Study questions: a designed minibinder against a Rap1a immunity protein domain

The target is a Rap1a immunity protein domain-containing protein from Bradyrhizobium sp. STM 3843; the sequence shown may be one domain of it. The binder is an 86-residue minibinder. Everything said here about structure and binding comes from computational prediction, not from laboratory measurement.

Target sequence: MSARTFLDNYDKYGVPMQDFYEKMLGANENGMSWANAAIEVEGGVKLYCMPDSLALAPQQNVQILRQYVTDHPEHAKRPFGLVLLSALRETFPCPAGKRP

Binder, starting design: SKHKYPEEEVKETLQVFANMIGDKDLKKAVEKMIKNFSLGNIDEGIEFVKELLRNAGPYSPDDRETLAIILLYLIFVDEKDKAANA

The two are predicted to dock like this:
């Protein structure tokens, strides 16, 4: 499912779709955060650097995805999970020497 | 028993996912499940989609992903209904 399709369905349909899409996007972010932590433990360069105190609400993940698609419309047809990763990397860049 | 979502809205969302299926025979099978679907028989719907996934080797990666999304959605709805009755 592309990021465009994700956002169009999220905006067009009712609460069951929105709640499920938020859960699905949150699970993707959570999986990425564990992968990011494992990369760092193994001495690799983190894909993105979210502040330690930050926990994103489900709607905030949707807004990060939406803002990225607005800013990068040429990426809208990519899989929504890949686009979310790209959005997180742009929103939470790592300090110098850790940037992907 | 209590349901988190109106059955009509749950079926509408299922049809949105069915419309994303490229394989015509698979789409028809999923639409038949949707036609017979109720929140009272959601376990039968879950088992139907699990069986489709067990036999999903011939389908495209996109269609397999869509089947997985449908299964996860049904489990999500069932979980929300169980929470509403706890």
């Amino acid at each position: 499912m592309s990021a465009r399709t994700f956002l169009d369905n999220y905006d067009k349909y009712g609460v069951p779709m929105q709640d499920f899409y938020e859960k699905m996007l949150g699970a993707n972010e959570n999986g990425m955060s564990w992968a990011n932590a494992a990369i760092e433990v193994e001495g690799g360069v983190k894909l993105y650097c979210m502040p330690d105190s930050l926990a994103l609400a489900p709607q905030q993940n949707v807004q990060i995805l939406r803002q990225y698609v607005t800013d990068h419309p040429e990426h809208a047809k990519r899989p929504f999970g890949l686009v979310l990763l790209s959005a997180l990397r742009e929103t939470f860049p790592c300090p110098a020497g850790k940037r992907p | 028993s209590k349901h988190k979502y109106p059955e009509e809205e749950v079926k509408e969302t299922l049809q949105v996912f069915a419309n994303m299926i490229g394989d015509k025979d698979l789409k028809k099978a999923v639409e038949k499940m949707i036609k017979n679907f109720s929140l009272g028989n959601i376990d039968e719907g879950i088992e139907f989609v699990k069986e489709l996934l067990r036999n999903a080797g011939p389908y495209s990666p996109d269609d397999r992903e869509t089947l997985a999304i449908i299964l996860l959605y049904l489990i999500f709805v069932d979980e929300k209904d169980k929470a509403a009755n706890a």

In the starting model, the binder lays its first and fourth helices, plus a loop residue near its start, against a largely greasy patch of the target built around Y13, P16, M17, F20 and Y21, with charged D19 and K23 alongside. From the loop, binder Y5 packs against V15, P16 and D19 and hydrogen-bonds to D19. On helix 1, E9 meets P16, E12 meets Y13, T13 meets M17, V16 sits on Y13 and M17, and F17 reaches M17, F20 and Y21. On helix 4, L72 meets F20, Y73 covers P16 and F20, and F76 spans D19, F20 and K23. This design is the first current lead.

1. Q: In the starting design, loop residue Y5 packs on target V15, P16 and D19 and hydrogen-bonds to D19, while V16 on helix 1 packs on Y13 and M17. Does Y5W/V16W compromise predicted binding relative to the current lead?
A: Yes, severely, according to the prediction. Neither new tryptophan settles into a confident placement, so no new contacts can be read. Tryptophan is much larger than valine, and crowding at position 16 may contribute, but the pair cannot be separated. The lead stays as it was.

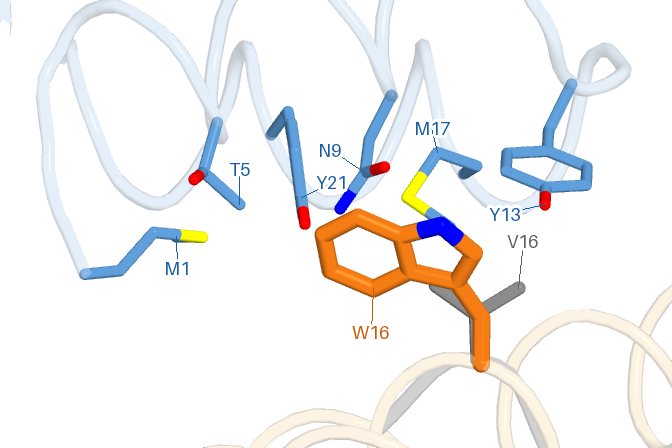
Close-up of V16W laid onto the earlier design's pose, with the old side chain gray, the new one orange, and target residues M1, T5, N9, Y13, M17 and Y21 blue. In every panel, a dashed line is a polar contact in that particular model; some don't hold up in repeat predictions, and the text doesn't count them.

2. Q: E12 on helix 1 packs on target Y13, and its neighbor V16 on Y13 and M17. Is the E12Y/V16L candidate a weaker or stronger predicted partner for the target?
A: Much weaker, it appears from the model. The binder no longer docks with confidence. Both new side chains are larger than the ones they replace, so a tight fit around Y13 is a plausible cause, though either mutation could be responsible. The lead is unchanged.

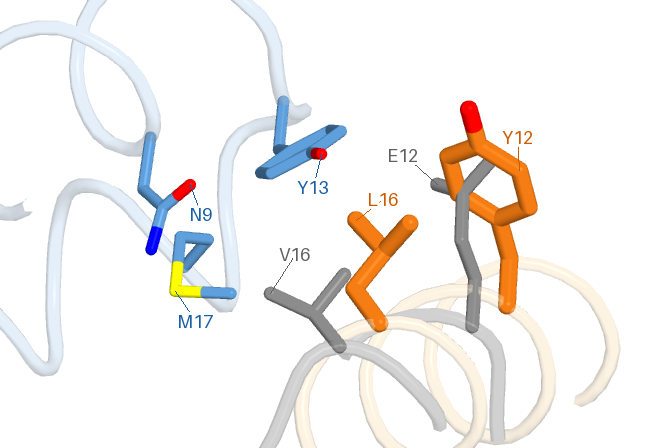
Close-up of V16L and E12Y, with target residues N9, Y13 and M17.

3. Q: F17 on helix 1 packs on target M17, F20 and Y21; F76 on helix 4 packs on D19, F20 and K23. Explain whether the F17I/F76Y candidate is predicted to gain or lose affinity compared with the current lead.
A: It is predicted to lose a great deal. No reliable pose emerges for either new residue. Isoleucine gives up an aromatic ring and tyrosine adds a polar hydroxyl, and either change might disturb the contacts around F20. The candidate is set aside.

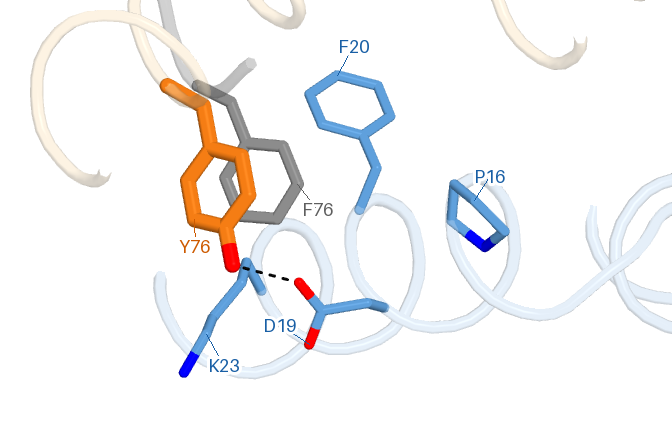
Close-up of F76Y, with target residues P16, D19, F20 and K23.

4. Q: F17 touches target M17, F20 and Y21, and L72 on helix 4 touches F20. Does F17D/L72H render the binder less effective at binding the target, as predicted?
A: Yes, far less effective in the prediction, with the interface no longer confidently placed. Aspartate is small and charged, and histidine is more polar than leucine, so the likely problem is polarity set against greasy target side chains. The share of each mutation is unknown, and the lead stands.

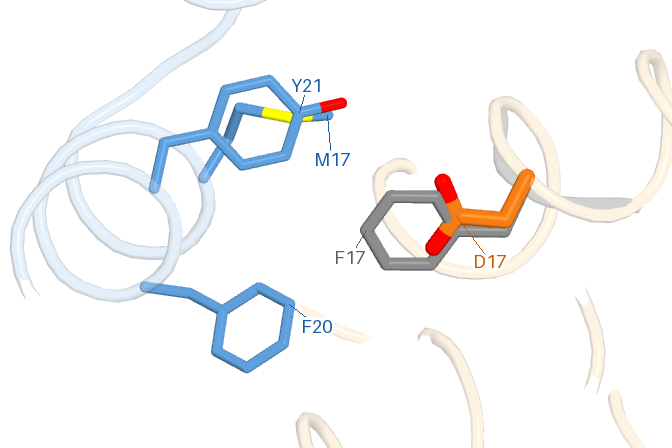
Close-up of F17D laid onto the earlier design's pose, with target residues M17, F20 and Y21.

5. Q: Two helix 4 residues sit at the margin of the interface: E65 just grazes target M1, and I69 just grazes F20. Does E65F/I69Y compromise predicted binding relative to the current lead?
A: Yes, by a wide margin in the model, which finds no dependable placement for either aromatic. Added bulk at the edge may not be accommodated, but the contacts do not show this directly, nor which mutation matters more. Neither is kept.

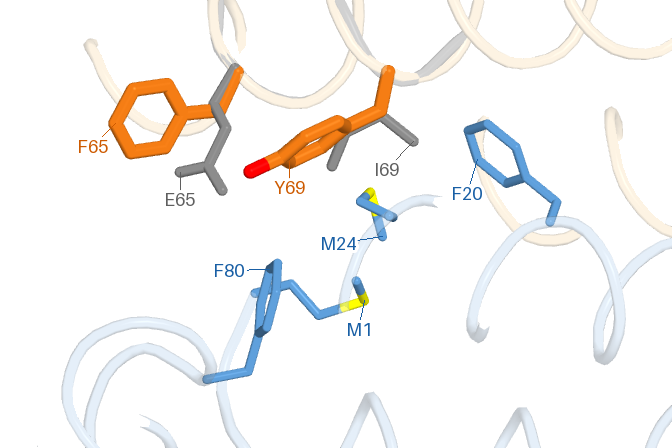
Close-up of I69Y and E65F laid onto the earlier design's pose, with target residues M1, F20, M24 and F80.

6. Q: Y5 packs on target V15, P16 and D19 with a hydrogen bond to D19, and E9 on helix 1 packs on P16. Is the Y5I/E9W candidate a weaker or stronger predicted partner for the target?
A: Weaker, and greatly so, by the prediction. The docked arrangement is lost to confident modelling. Isoleucine's side chain cannot form hydrogen bonds, so the link to D19 could not be kept by it; the bulky tryptophan may also do harm. The lead carries on unaltered.

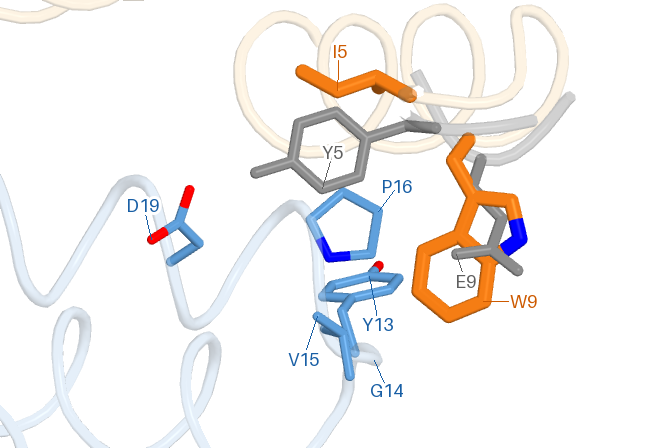
Close-up of Y5I and E9W, with target residues Y13, G14, V15, P16 and D19.

7. Q: F76 on helix 4 packs on target D19, F20 and K23. Explain whether the F76W candidate, a single mutation, is predicted to gain or lose affinity compared with the current lead.
A: It loses affinity, and heavily, in the prediction. The tryptophan has no trustworthy position at the interface. Because this mutation stands alone, the loss belongs to it. Tryptophan is aromatic too, so the likelier fault is its greater size. Phenylalanine stays at 76.

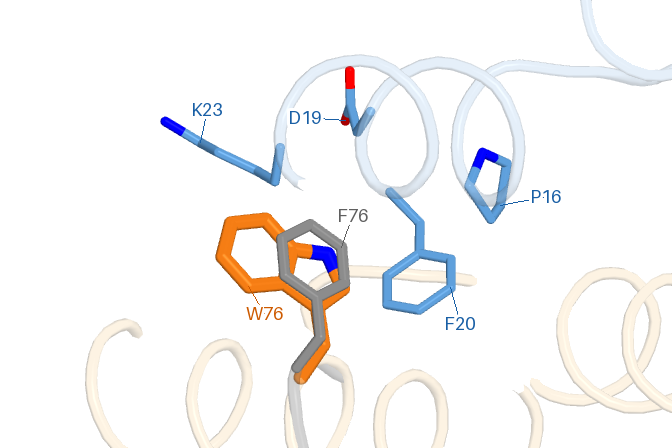
Close-up of F76W, with target residues P16, D19, F20 and K23.

8. Q: Y73 on helix 4 packs on target P16 and F20. Does Y73F render the binder less effective at binding the target, as predicted?
A: No, more effective, the model suggests. F73 packs on the same two residues, P16 and F20, so the contact list alone does not explain the gain. The mutation removes one hydroxyl, and a less polar ring probably suits these greasy neighbors better. Y73F is carried forward, and the current lead now has F73.

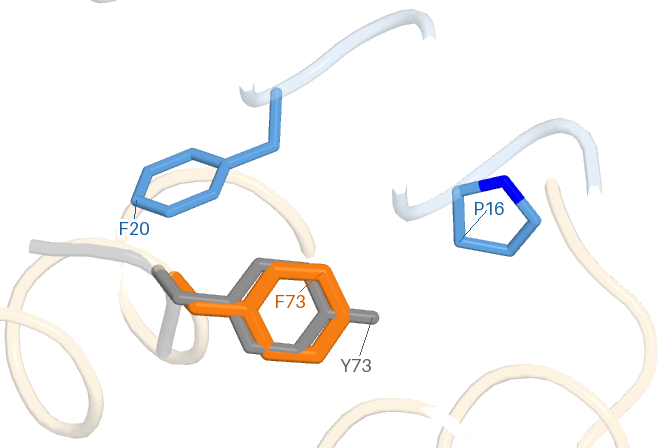
Close-up of Y73F, with target residues P16 and F20.

9. Q: F17 packs on target M17, F20 and Y21, and F76 on D19, F20 and K23. Does F17I/F76E compromise predicted binding relative to the current lead?
A: Yes, drastically in the prediction, with no believable docking for the new pair. Glutamate puts a negative charge where a greasy ring had been, close to the target's own negative D19, which is a reasonable suspect. F17I is present too, so the blame stays shared. The lead keeps both phenylalanines.

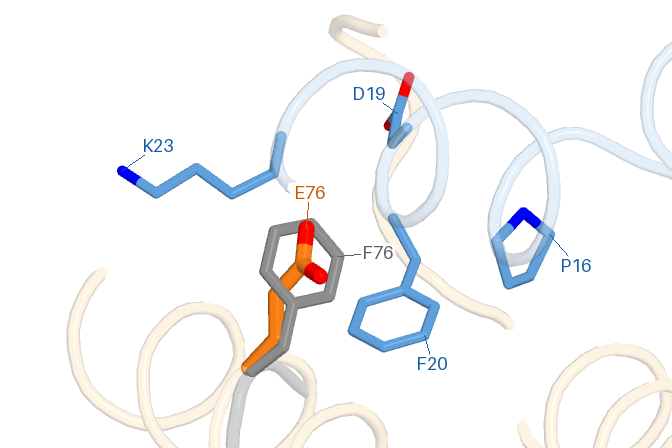
Close-up of F76E laid onto the earlier design's pose, with target residues P16, D19, F20 and K23.

10. Q: F17 packs on target M17, F20 and Y21, and L72 packs on F20. Is the F17L/L72I candidate a weaker or stronger predicted partner for the target?
A: Weaker, it appears from the prediction, though this is not a collapse. I72 still packs on F20, whereas L17 keeps only a faint touch on Y21. Leucine is smaller than phenylalanine and has no ring, so lost coverage at 17 is the likelier cause. Neither mutation is adopted.

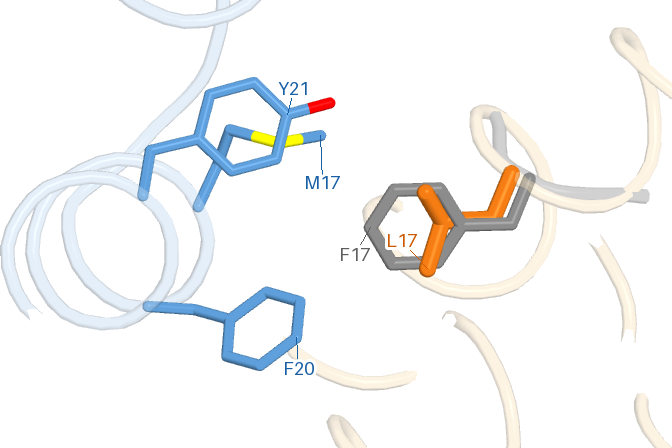
Close-up of F17L, with target residues M17, F20 and Y21.

11. Q: F73, now part of the lead, packs on target P16 and F20. Explain whether the F73K candidate is predicted to gain or lose affinity compared with the current lead.
A: A large loss is predicted. The model cannot place the lysine with confidence. This is a lone mutation, so the effect is its own, and a positive charge in place of a greasy ring beside P16 and F20 is the probable reason. F73 remains.

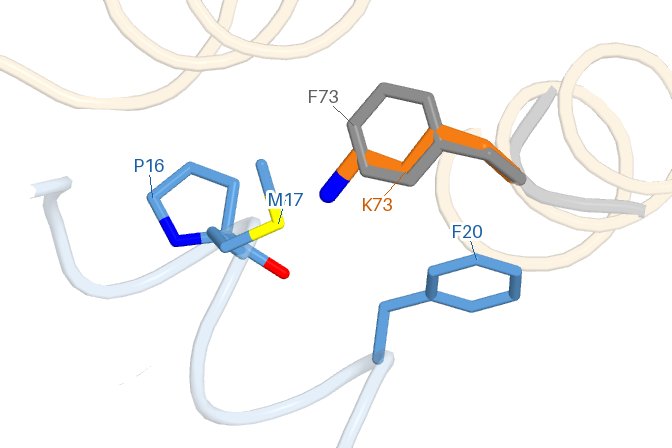
Close-up of F73K laid onto the earlier design's pose, with target residues P16, M17 and F20.

12. Q: V16 packs on target Y13 and M17, and F73 on P16 and F20. Does V16Y/F73R render the binder less effective at binding the target, as predicted?
A: Yes, much less effective by the model's reckoning, and the pose is again uncertain. Arginine brings a positive charge to position 73, as lysine did, and may well fail for the same reason. Bulky tyrosine at 16 could add to the damage. The lead does not change.

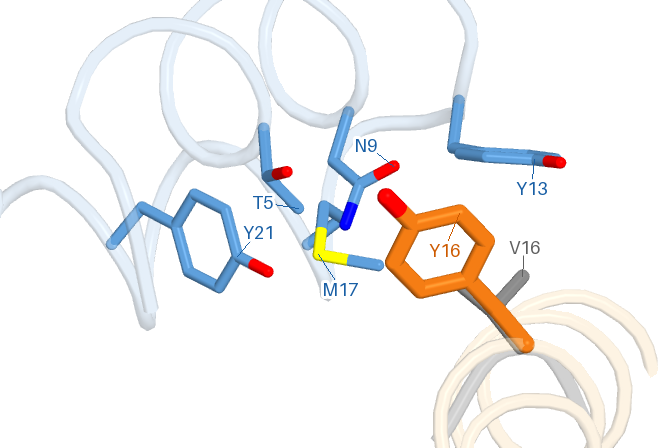
Close-up of V16Y laid onto the earlier design's pose, with target residues T5, N9, Y13, M17 and Y21.

13. Q: P58 lies in a loop with no steady target contact, while F73 packs on target P16 and F20. Does P58K/F73Y compromise predicted binding relative to the current lead?
A: Yes, the prediction is plainly worse, though not disastrous. K58 still makes no steady contact, and Y73 packs on F20 but no longer on P16. The restored hydroxyl is the likelier culprit, in keeping with the gain predicted when it was removed, though P58K cannot be excluded. F73 and P58 stay.

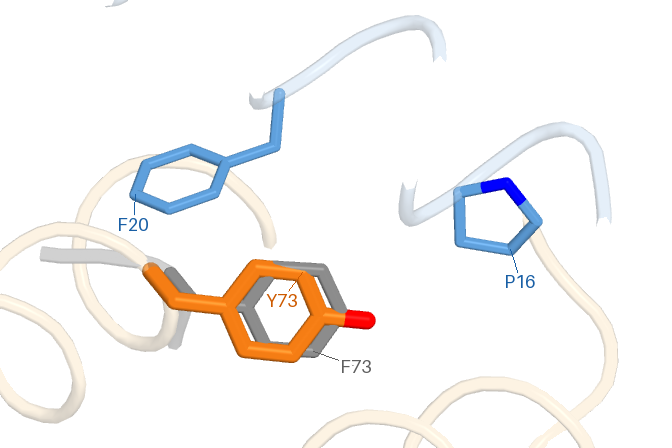
Close-up of F73Y, with target residues P16 and F20.

14. Q: E9 packs on target P16, and T13, one turn further along helix 1, packs on M17. Is the E9A/T13V candidate a weaker or stronger predicted partner for the target?
A: Stronger, it appears from the prediction. A9 makes only light contact with V15 and P16, while V13 packs on both P16 and M17. Valine is greasier than threonine, which probably suits those neighbors, but the two mutations are not separated. Both join the lead.

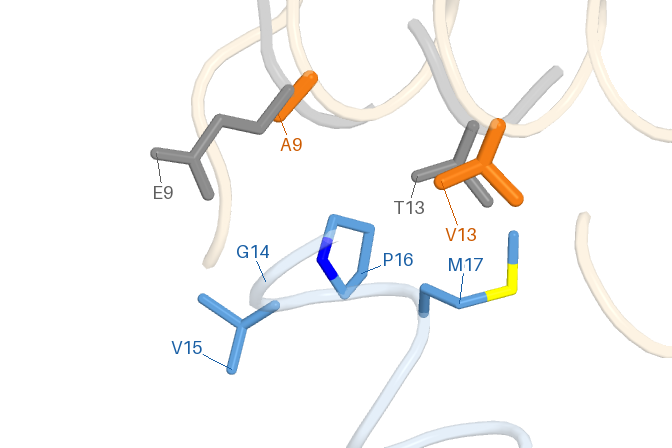
Close-up of T13V and E9A, with target residues G14, V15, P16 and M17.

15. Q: A9, now in the lead, lightly touches target V15 and P16. Explain whether the A9S candidate is predicted to gain or lose affinity compared with the current lead.
A: Neither; predicted affinity is about the same. S9 makes the same light contacts with V15 and P16. Serine is nearly as small as alanine, so a small hydroxyl seems tolerable at this spot. The lead keeps A9.

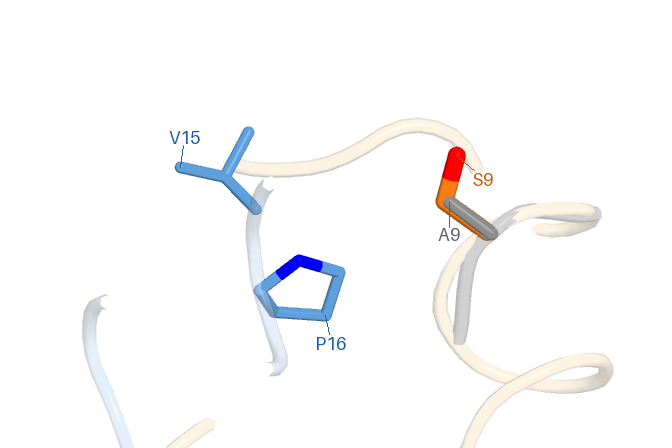
Close-up of A9S, with target residues V15 and P16.

16. Q: K4 in the loop and I70 on helix 4 both lack steady target contact. Does K4F/I70T render the binder less effective at binding the target, as predicted?
A: No, more effective, the model indicates. Yet F4 and T70 make no steady target contact either, so the contacts leave the gain unexplained, and neither mutation can be singled out. Both are carried forward.

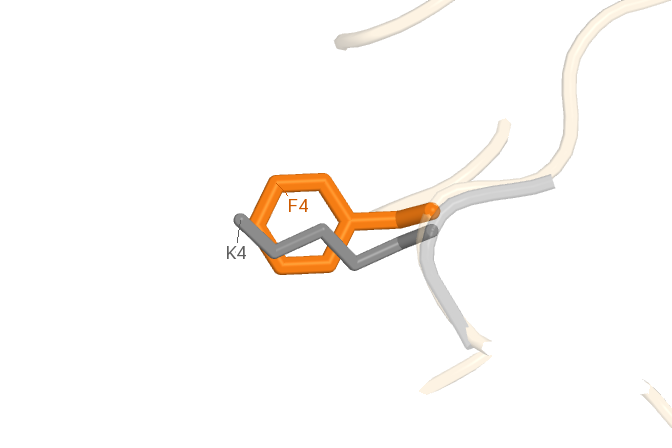
Close-up of K4F, with no target residue close enough to be drawn.

The last lead is the best design overall, and its predicted binding is far better than that of the start. It carries K4F, E9A, T13V, I70T and Y73F.

Final design: SKHFYPEEAVKEVLQVFANMIGDKDLKKAVEKMIKNFSLGNIDEGIEFVKELLRNAGPYSPDDRETLAITLLFLIFVDEKDKAANA

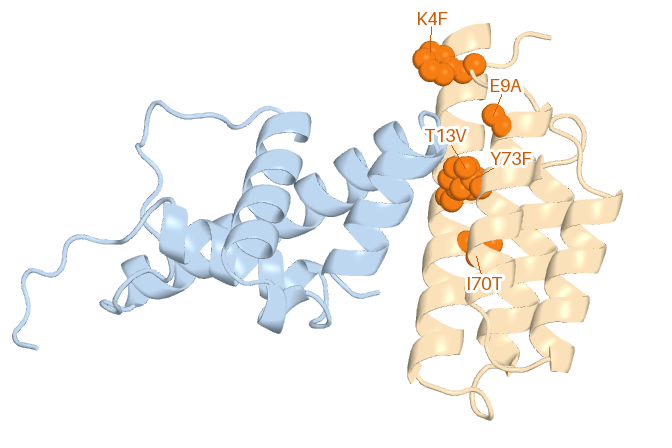
The whole final complex, with the target pale blue, the binder pale orange, and the side chains that differ from the start shown as orange spheres.

What does this target want from a binder? The predictions favor a greasy, closely fitted surface on helices 1 and 4, centered on target P16, M17 and F20. Position 73 has the clearest lesson: phenylalanine is preferred, tyrosine is predicted to be poorer, and lysine fails. Position 76 also wants phenylalanine; tryptophan alone is predicted to fail there, and tyrosine and glutamate fail in company with F17I. Phenylalanine looks best at 17, since every replacement loses, though always alongside another mutation. Valine is the safest choice at 16, where every larger residue tried sits in a failed pair. At 13, valine is favored, and at 9 a small residue, alanine or serine, is enough.

At the rim, the final model keeps Y5 hydrogen-bonded to D19, E12 on Y13, M20 on M1 and T5, I69 on M1, F20 and M24, and the E65 side chain hydrogen-bonded to the backbone of M1. Keeping Y5, E12, E65 and I69 is prudent, though their replacements were only tried in pairs. Above all, the predictions advise against placing charge over the greasy patch or forcing oversized side chains into it.